# Nanobody substitutions against a fatty acid kinase subunit A-like middle domain-containing protein

Target, from unclassified Candidatus Omnitrophota: MITKYALEFILHSKDSSPEIIKNSLAEFGNGLVVSLDSTQKENCNYRVSMITEDPTLVFDLCSQLGRIRSVKVQEAVV

Starting nanobody, numbered sequentially rather than by an antibody scheme: QVQLVESGGGSVQAGGSLRLSCAASGTTDDILIMGWFRQAPGKEREGVAALFTLFGATYYADSVKGRFTVSLDNAKNTVYLQMNSLKPEDTALYYCAAAESIPKFKLSPEDYDYWGQGTQVTVSA

Predicted complex (target, then binder):
Amino acid sequence: MITKYALEFILHSKDSSPEIIKNSLAEFGNGLVVSLDSTQKENCNYRVSMITEDPTLVFDLCSQLGRIRSVKVQEAVV
Amino acid sequence: QVQLVESGGGSVQAGGSLRLSCAASGTTDDILIMGWFRQAPGKEREGVAALFTLFGATYYADSVKGRFTVSLDNAKNTVYLQMNSLKPEDTALYYCAAAESIPKFKLSPEDYDYWGQGTQVTVSA
Repeated sequence: MITKYALEFILHSKDSSPEIIKNSLAEFGNGLVVSLDSTQKENCNYRVSMITEDPTLVFDLCSQLGRIRSVKVQEAVV
Repeated sequence: QVQLVESGGGSVQAGGSLRLSCAASGTTDDILIMGWFRQAPGKEREGVAALFTLFGATYYADSVKGRFTVSLDNAKNTVYLQMNSLKPEDTALYYCAAAESIPKFKLSPEDYDYWGQGTQVTVSA
């Protein structure tokens, strides 16, 4: 049985970019979208969304880039 | 505003077991990680165990791996620390902590936003 999760979260990282984040996550899911979150005070906040089978691994990888907050998760129908 | 209340501390002989509880109340919806920390007299506060609230991933200090288990009851917003095979070296004031962001180092006390008042655990030889 393969369960997939739809994730959305904010990654706060001063030393990153959408390209760095996309490259870090490309192998771990589908539908990856990374954009600058213009609703935040600083230009270091990235909104990330994706479908993944292993959300814990995604969070561990992203935590190396910065701090993760505002997580939303749902089981995805595949 | 999040309040954390620990319970379950006490005195036990070496080799014994205790179960600590930490009840979270207030605006808990944004908490992403909860952890247990301890501080023995004359020492700095150190991380013991942590749990990611959404998927239950757990992190342990090497000194407690295999003996302590952290778990979460989402229905009660309560995190537990089951402590087995206790040693005198485990004697400390145990704190519950929580954060609204996931840090790189899950057992670093500097990265946690909310703290309880602590519950004493004493392990006698």

All structures and binding changes here are computed predictions, not experimental observations.

## Round 1: Leu32→Val and Phe55→His

The nanobody's Leu32, in CDR1, lay against target strand residues Arg69 and Val71, while its Phe55, in CDR2, touched the target's Tyr5, Pro55, Phe59 and Val73. Changing them to valine and histidine gave a much poorer predicted binder than the baseline, the starting design. No reliable complex emerged. Valine's shorter reach or histidine's polarity may have weakened the hydrophobic contact.

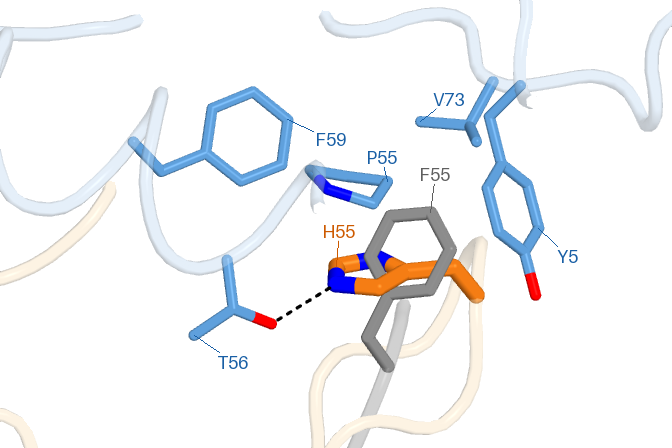
Phe55→His beside target Tyr5, Pro55, Phe59 and Val73, with the old side chain gray, the new one orange and target residues blue. These views use one predicted model apiece and draw its polar contacts as dashes; only those that persist from model to model count as bonds in the text.

## Round 2: Phe55→Met and Asp111→Trp

Methionine replaced Phe55 in that hydrophobic patch, and tryptophan replaced CDR3's Asp111, which had formed a salt bridge and a backbone hydrogen bond with target Arg67. The pair was predicted to be harmful, and the binding mode became uncertain. Losing either the flat ring or the negative charge could have been responsible.

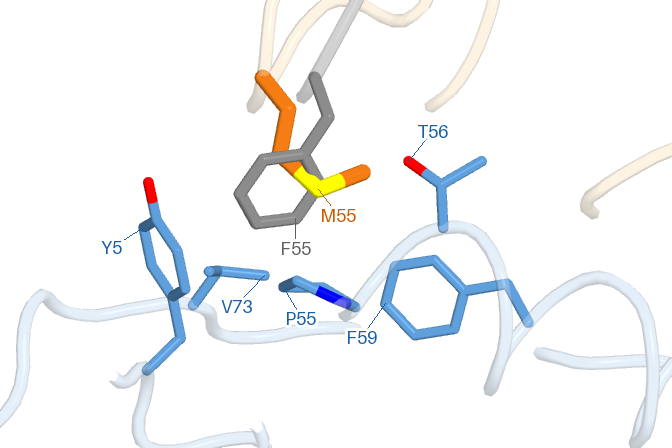
Phe55→Met near target Tyr5, Pro55, Phe59 and Val73.

## Round 3: Leu32→Ile and Phe52→Ile

Isoleucine replaced both Leu32, beside target Arg69 and Val71, and CDR2's Phe52, which rested on target Phe59. The variant was a poorer predicted binder and could not be placed with confidence. Both positions stayed hydrophobic, suggesting a problem of shape: isoleucine branches close to the backbone.

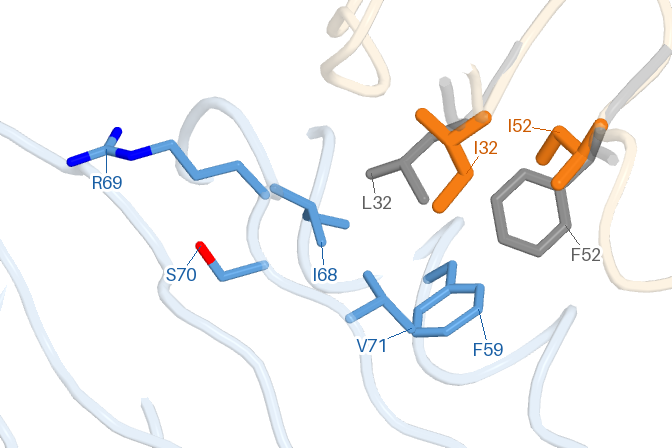
Leu32→Ile and Phe52→Ile with target Phe59, Arg69 and Val71.

## Round 4: Phe55→Gly and Ile102→Arg

Phe55 gave up its side chain, and arginine replaced CDR3's Ile102, which had touched target Phe59 and Ile68 and hydrogen-bonded to Ile68, backbone to backbone. These substitutions were predicted to be very harmful, leaving no dependable pose. Glycine probably vacated one hydrophobic site while arginine brought charge into another.

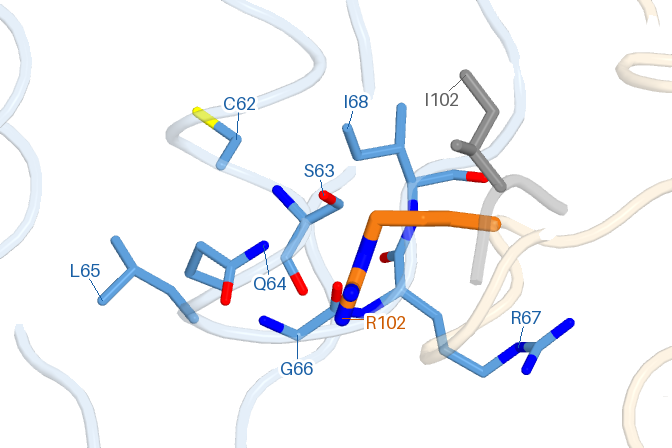
Ile102→Arg, laid onto the earlier design's pose, near target Ser63, Arg67 and Ile68.

## Round 5: Leu54→Asn

Leu54 in CDR2 sat against target Val71. Asparagine here made a much poorer predicted binder, with no trustworthy complex. The two side chains are similar in size, so the likely cause was polarity: a valine side chain offers an amide no hydrogen bonds in return for displaced water.

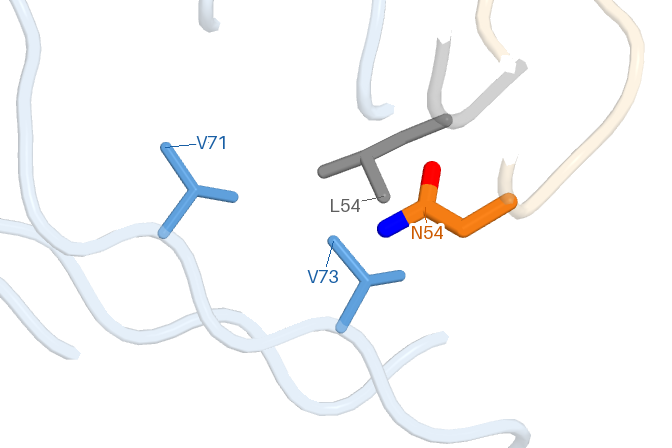
Leu54→Asn beside target Val71 and Val73.

## Round 6: Leu32→Tyr and Tyr59→Val

Tyrosine took Leu32's place against target Arg69 and Val71, and valine replaced the nanobody's Tyr59, a CDR2 residue hydrogen-bonded to target Asp60. The combination was predicted to be very harmful, and its placement was unresolved. The ring may have crowded the strand, and valine's side chain could not supply the hydrogen bond.

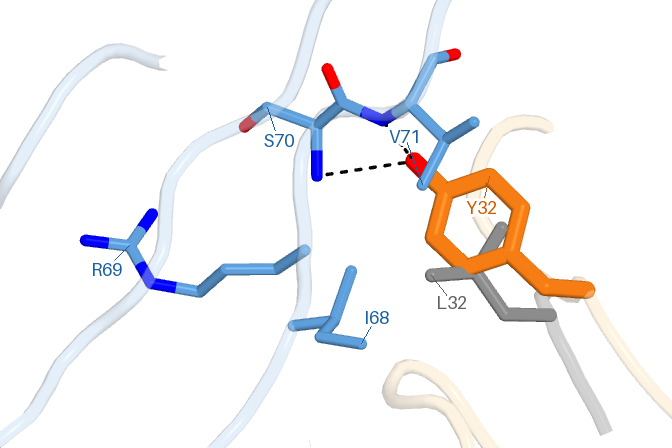
Leu32→Tyr beside target Ile68, Arg69 and Val71.

## Round 7: Ala57→Pro and Asp111→Asn

Ala57 in CDR2 touched Thr56 on the target's helix, and Asp111 paired with target Arg67. With proline and asparagine in their places, the nanobody was a better predicted binder and became the baseline.

Pro57 still touched Thr56, and Asn111 hydrogen-bonded to Arg67 without a salt bridge. Elsewhere, Ile102 lost contact with target Phe59, and the nanobody's Lys106 lost its salt bridge to target Asp60. The contacts did not explain the gain. Proline may have stiffened CDR2, but neither substitution was tested alone.

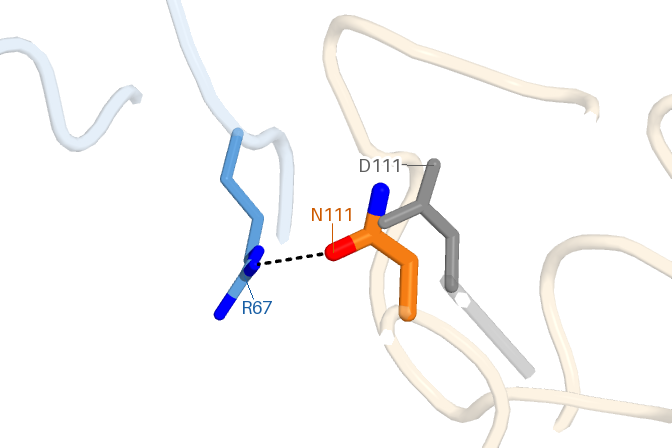
Asp111→Asn beside target Arg67.

## Round 8: Phe52→Leu

Phe52 rested on target Phe59. Exchanging it for leucine was predicted to be helpful, and the substitution joined the baseline.

Leu52 only grazed Phe59, but the nanobody's Leu54 and Ile102 both came into contact with that ring, while its Tyr59 lost the hydrogen bond to target Asp60. The smaller residue may have let its neighbors settle more closely around the target's ring.

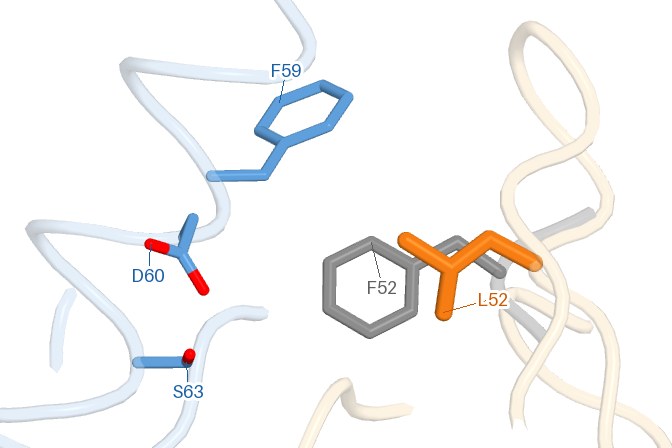
Phe52→Leu near target Phe59, Asp60 and Ser63.

## Round 9: Ser101→Asn and Lys106→Leu

In CDR3, Ser101 lay against target Arg67 and hydrogen-bonded to it, while Lys106 hydrogen-bonded to target Ser63. Asparagine and leucine at these positions produced a much poorer predicted binder with no reliable pose. Leucine's side chain cannot donate a hydrogen bond, and asparagine may have fitted badly in serine's space.

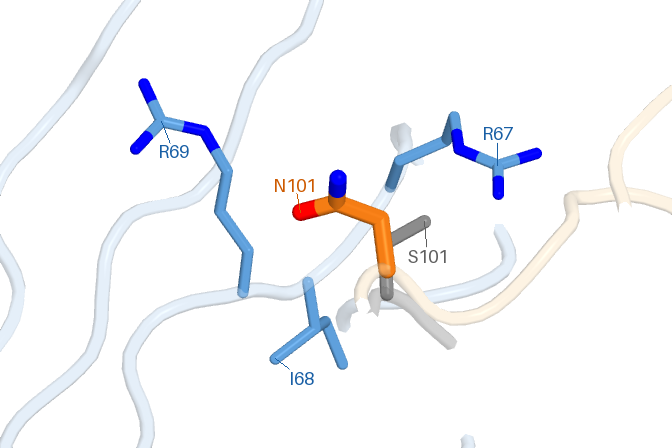
Ser101→Asn, laid onto the earlier design's pose, with target Arg67, Ile68 and Arg69.

## Round 10: Leu32→Gln

Leu32, the contact with target Arg69 and Val71, was now changed on its own. Glutamine was predicted to be very harmful, and the complex became uncertain. Its amide probably suited this nonpolar contact poorly. Together with the earlier paired substitutions, this suggested a preference for leucine's shape as well as its hydrophobicity.

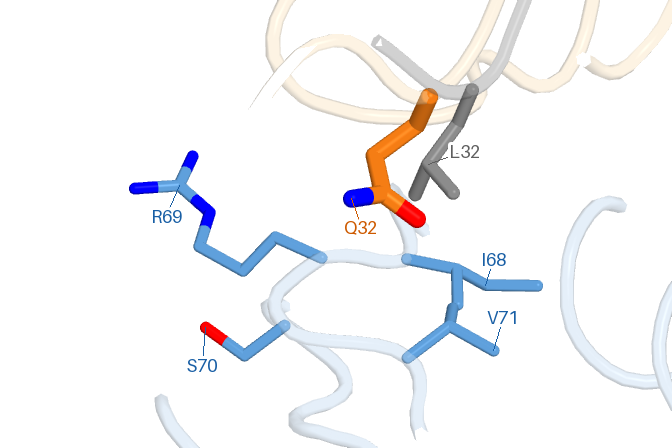
Leu32→Gln beside target Ile68, Arg69 and Val71.

## Round 11: Leu54→Ile and Ala99→Leu

Leu54 spanned target Phe59 and Val71, whereas Ala99 in CDR3 only brushed target Arg67. Substituting isoleucine and leucine, respectively, gave a poorer predicted binder.

Ile54 kept Val71 but lost Phe59, Leu99 still scarcely reached Arg67, and the nanobody's Asn111 lost a backbone hydrogen bond to that arginine. Altered branching at 54 or added bulk at 99 may have disturbed the fit.

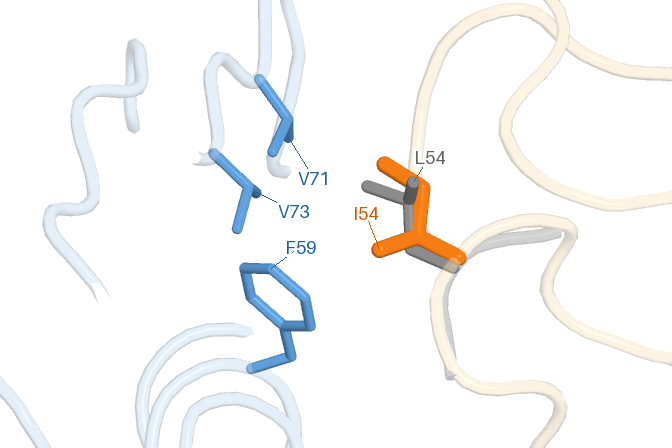
Leu54→Ile with target Phe59, Val71 and Val73.

## Round 12: Pro103→Phe and Asn111→Glu

Pro103 in CDR3 made only glancing contact with target Ser63 and Arg67, and Asn111 hydrogen-bonded to Arg67. Introducing phenylalanine and glutamate yielded a better predicted binder, which became the baseline.

Phe103 lay against Arg67, while Glu111 kept the backbone hydrogen bond and restored a salt bridge. An aromatic face and a carboxylate are complementary partners for arginine, so both may have contributed.

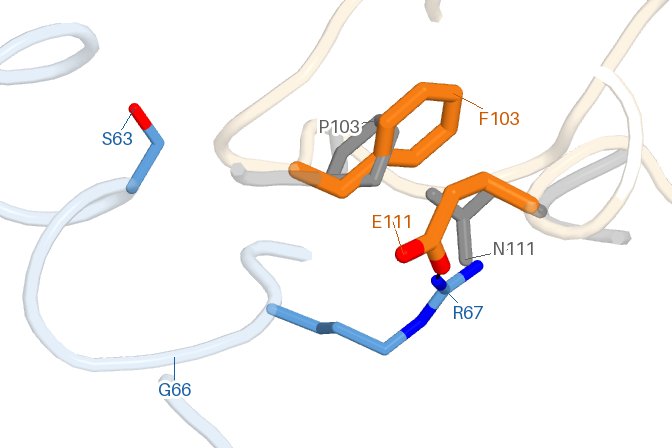
Pro103→Phe and Asn111→Glu around target Ser63, Gly66 and Arg67.

## Round 13: Phe55→Tyr

The nanobody's Phe55 now touched target Tyr5, Pro55, Thr56, Phe59 and Val73. Tyrosine, which adds only a hydroxyl, was predicted to be very harmful.

The ring kept every partner except Thr56 and gained no hydrogen bond. An unpaired hydroxyl in a snug, largely nonpolar site was the likely cost.

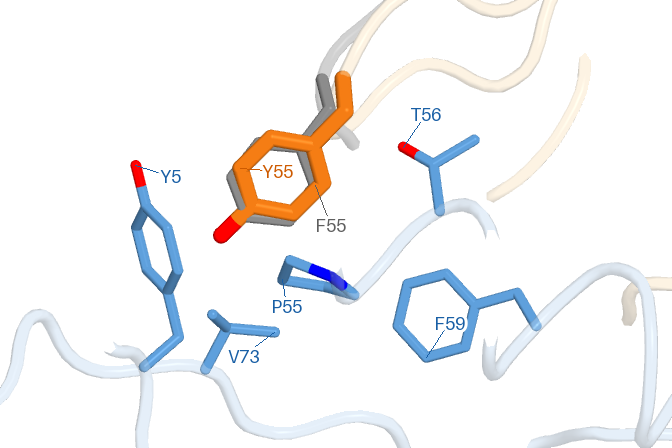
Phe55→Tyr among target Tyr5, Pro55, Thr56, Phe59 and Val73.

## Round 14: Ile102→Val

Ile102 touched target Phe59 and Ile68 and shared a backbone hydrogen bond with the latter. Shortening it to valine made a poorer predicted binder.

Val102 retained both interactions with Ile68 but no longer reached Phe59, and the nanobody's Phe55 lost target Thr56. Isoleucine's extra carbon apparently helped span the gap between the target's strand and helix.

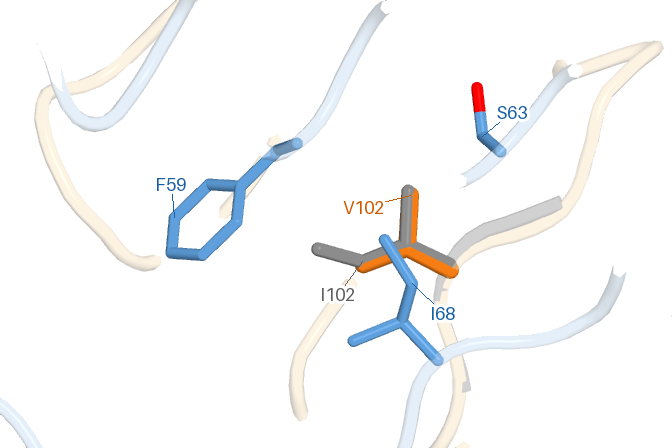
Ile102→Val with target Phe59, Ser63 and Ile68.

## Round 15: Phe55→Tyr and Ser101→Tyr

Tyrosine replaced both Phe55, in the patch around target Phe59, and Ser101, which hydrogen-bonded to target Arg67. The result was a much poorer predicted binder.

Tyr55 kept only target Tyr5 and Pro55. Tyr101 lay against Arg67 and Arg69 without the hydrogen bond. The nanobody's Tyr59 regained its bond to target Asp60, but Leu54 lost target Phe59. Since Tyr55 alone had been very harmful in the predictions, the effect of Tyr101 remained unclear.

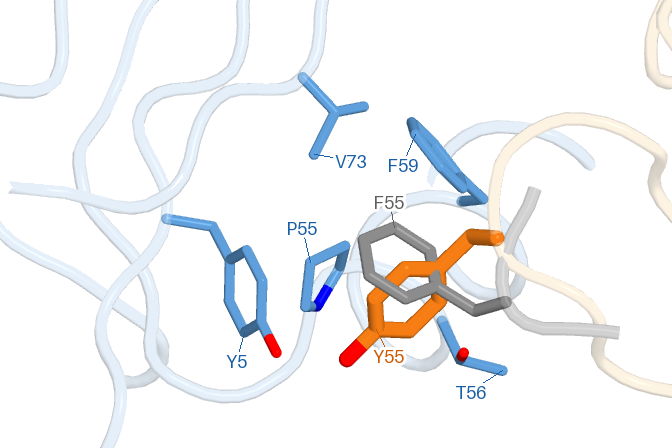
Phe55→Tyr with target Tyr5, Pro55, Thr56, Phe59 and Val73.

## Round 16: Lys104→His

Lys104 in CDR3 rested against Gln64 on the target's helix. Histidine here was predicted to be very harmful.

His104 kept that contact and added a hydrogen bond to Gln64 and a backbone one to target Ser63, while Ser101 gained contact with target Arg69. These additions did not explain the decline, although lysine's charge or flexibility may have mattered.

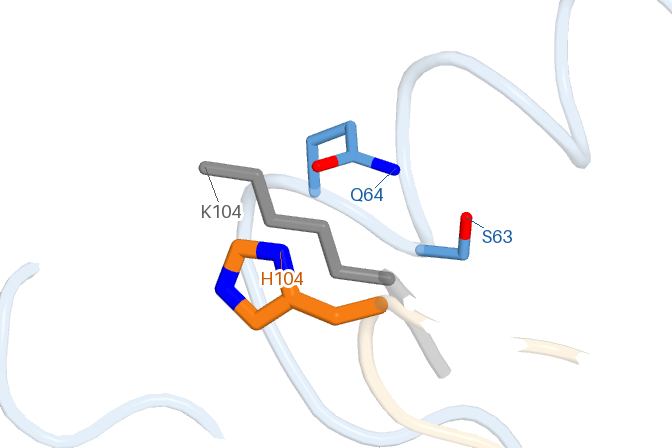
Lys104→His beside target Ser63 and Gln64.

## Round 17: Phe103→Glu

Phe103 lay against target Arg67. With glutamate in its place, the nanobody was a much poorer predicted binder.

Glu103 kept the contact and formed a salt bridge. Elsewhere, Leu32 gained target Ile68, Leu52 gained target Phe59, and Tyr59 bonded to target Asp60. However, Leu54, Phe55 and Ile102 lost side-chain contact with target Phe59, Tyr5 and Ile68, respectively. With Glu111 already paired to Arg67, a second acid was probably worth less than the ring and the packing lost with it.

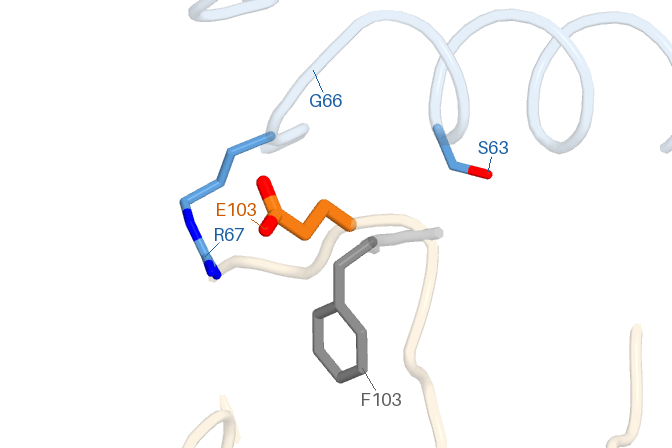
Phe103→Glu near target Ser63, Gly66 and Arg67.

## The final design

The best design came from round 12. It carried Phe52→Leu, Ala57→Pro, Pro103→Phe and Asp111→Glu, had a confidently modelled interface, and was a much better predicted binder than the start.

Final sequence: QVQLVESGGGSVQAGGSLRLSCAASGTTDDILIMGWFRQAPGKEREGVAALLTLFGPTYYADSVKGRFTVSLDNAKNTVYLQMNSLKPEDTALYYCAAAESIFKFKLSPEEYDYWGQGTQVTVSA

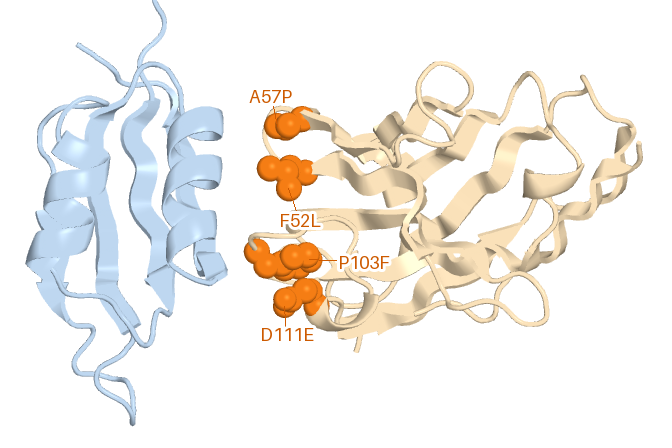
The final complex, with the target pale blue, the nanobody pale orange and side chains that differ from the start as orange spheres.

## What the predictions favor

The predictions favored closely fitted hydrophobic side chains across the target's helix and strands: nanobody Phe55 in the patch around target Phe59, Leu54 between Phe59 and Val71, Ile102 between Phe59 and Ile68, and Leu32 against Arg69 and Val71. Beside these, leucine was preferred to phenylalanine at nanobody position 52.

At target Arg67, they favored an aromatic ring at nanobody position 103, accompanied by Glu111 and the small, hydrogen-bonding Ser101. The best design also kept Pro57, Lys104 and Lys106 against target Thr56, Gln64 and Ser63, respectively, though only Lys104 was tested alone.

The predictions argued against polar groups at nanobody positions 32, 54 and 55, even a single hydroxyl on Phe55, and against a shorter side chain at 102, an acid at 103 or histidine at 104. Extra hydrogen bonds and salt bridges did not by themselves make a better predicted binder.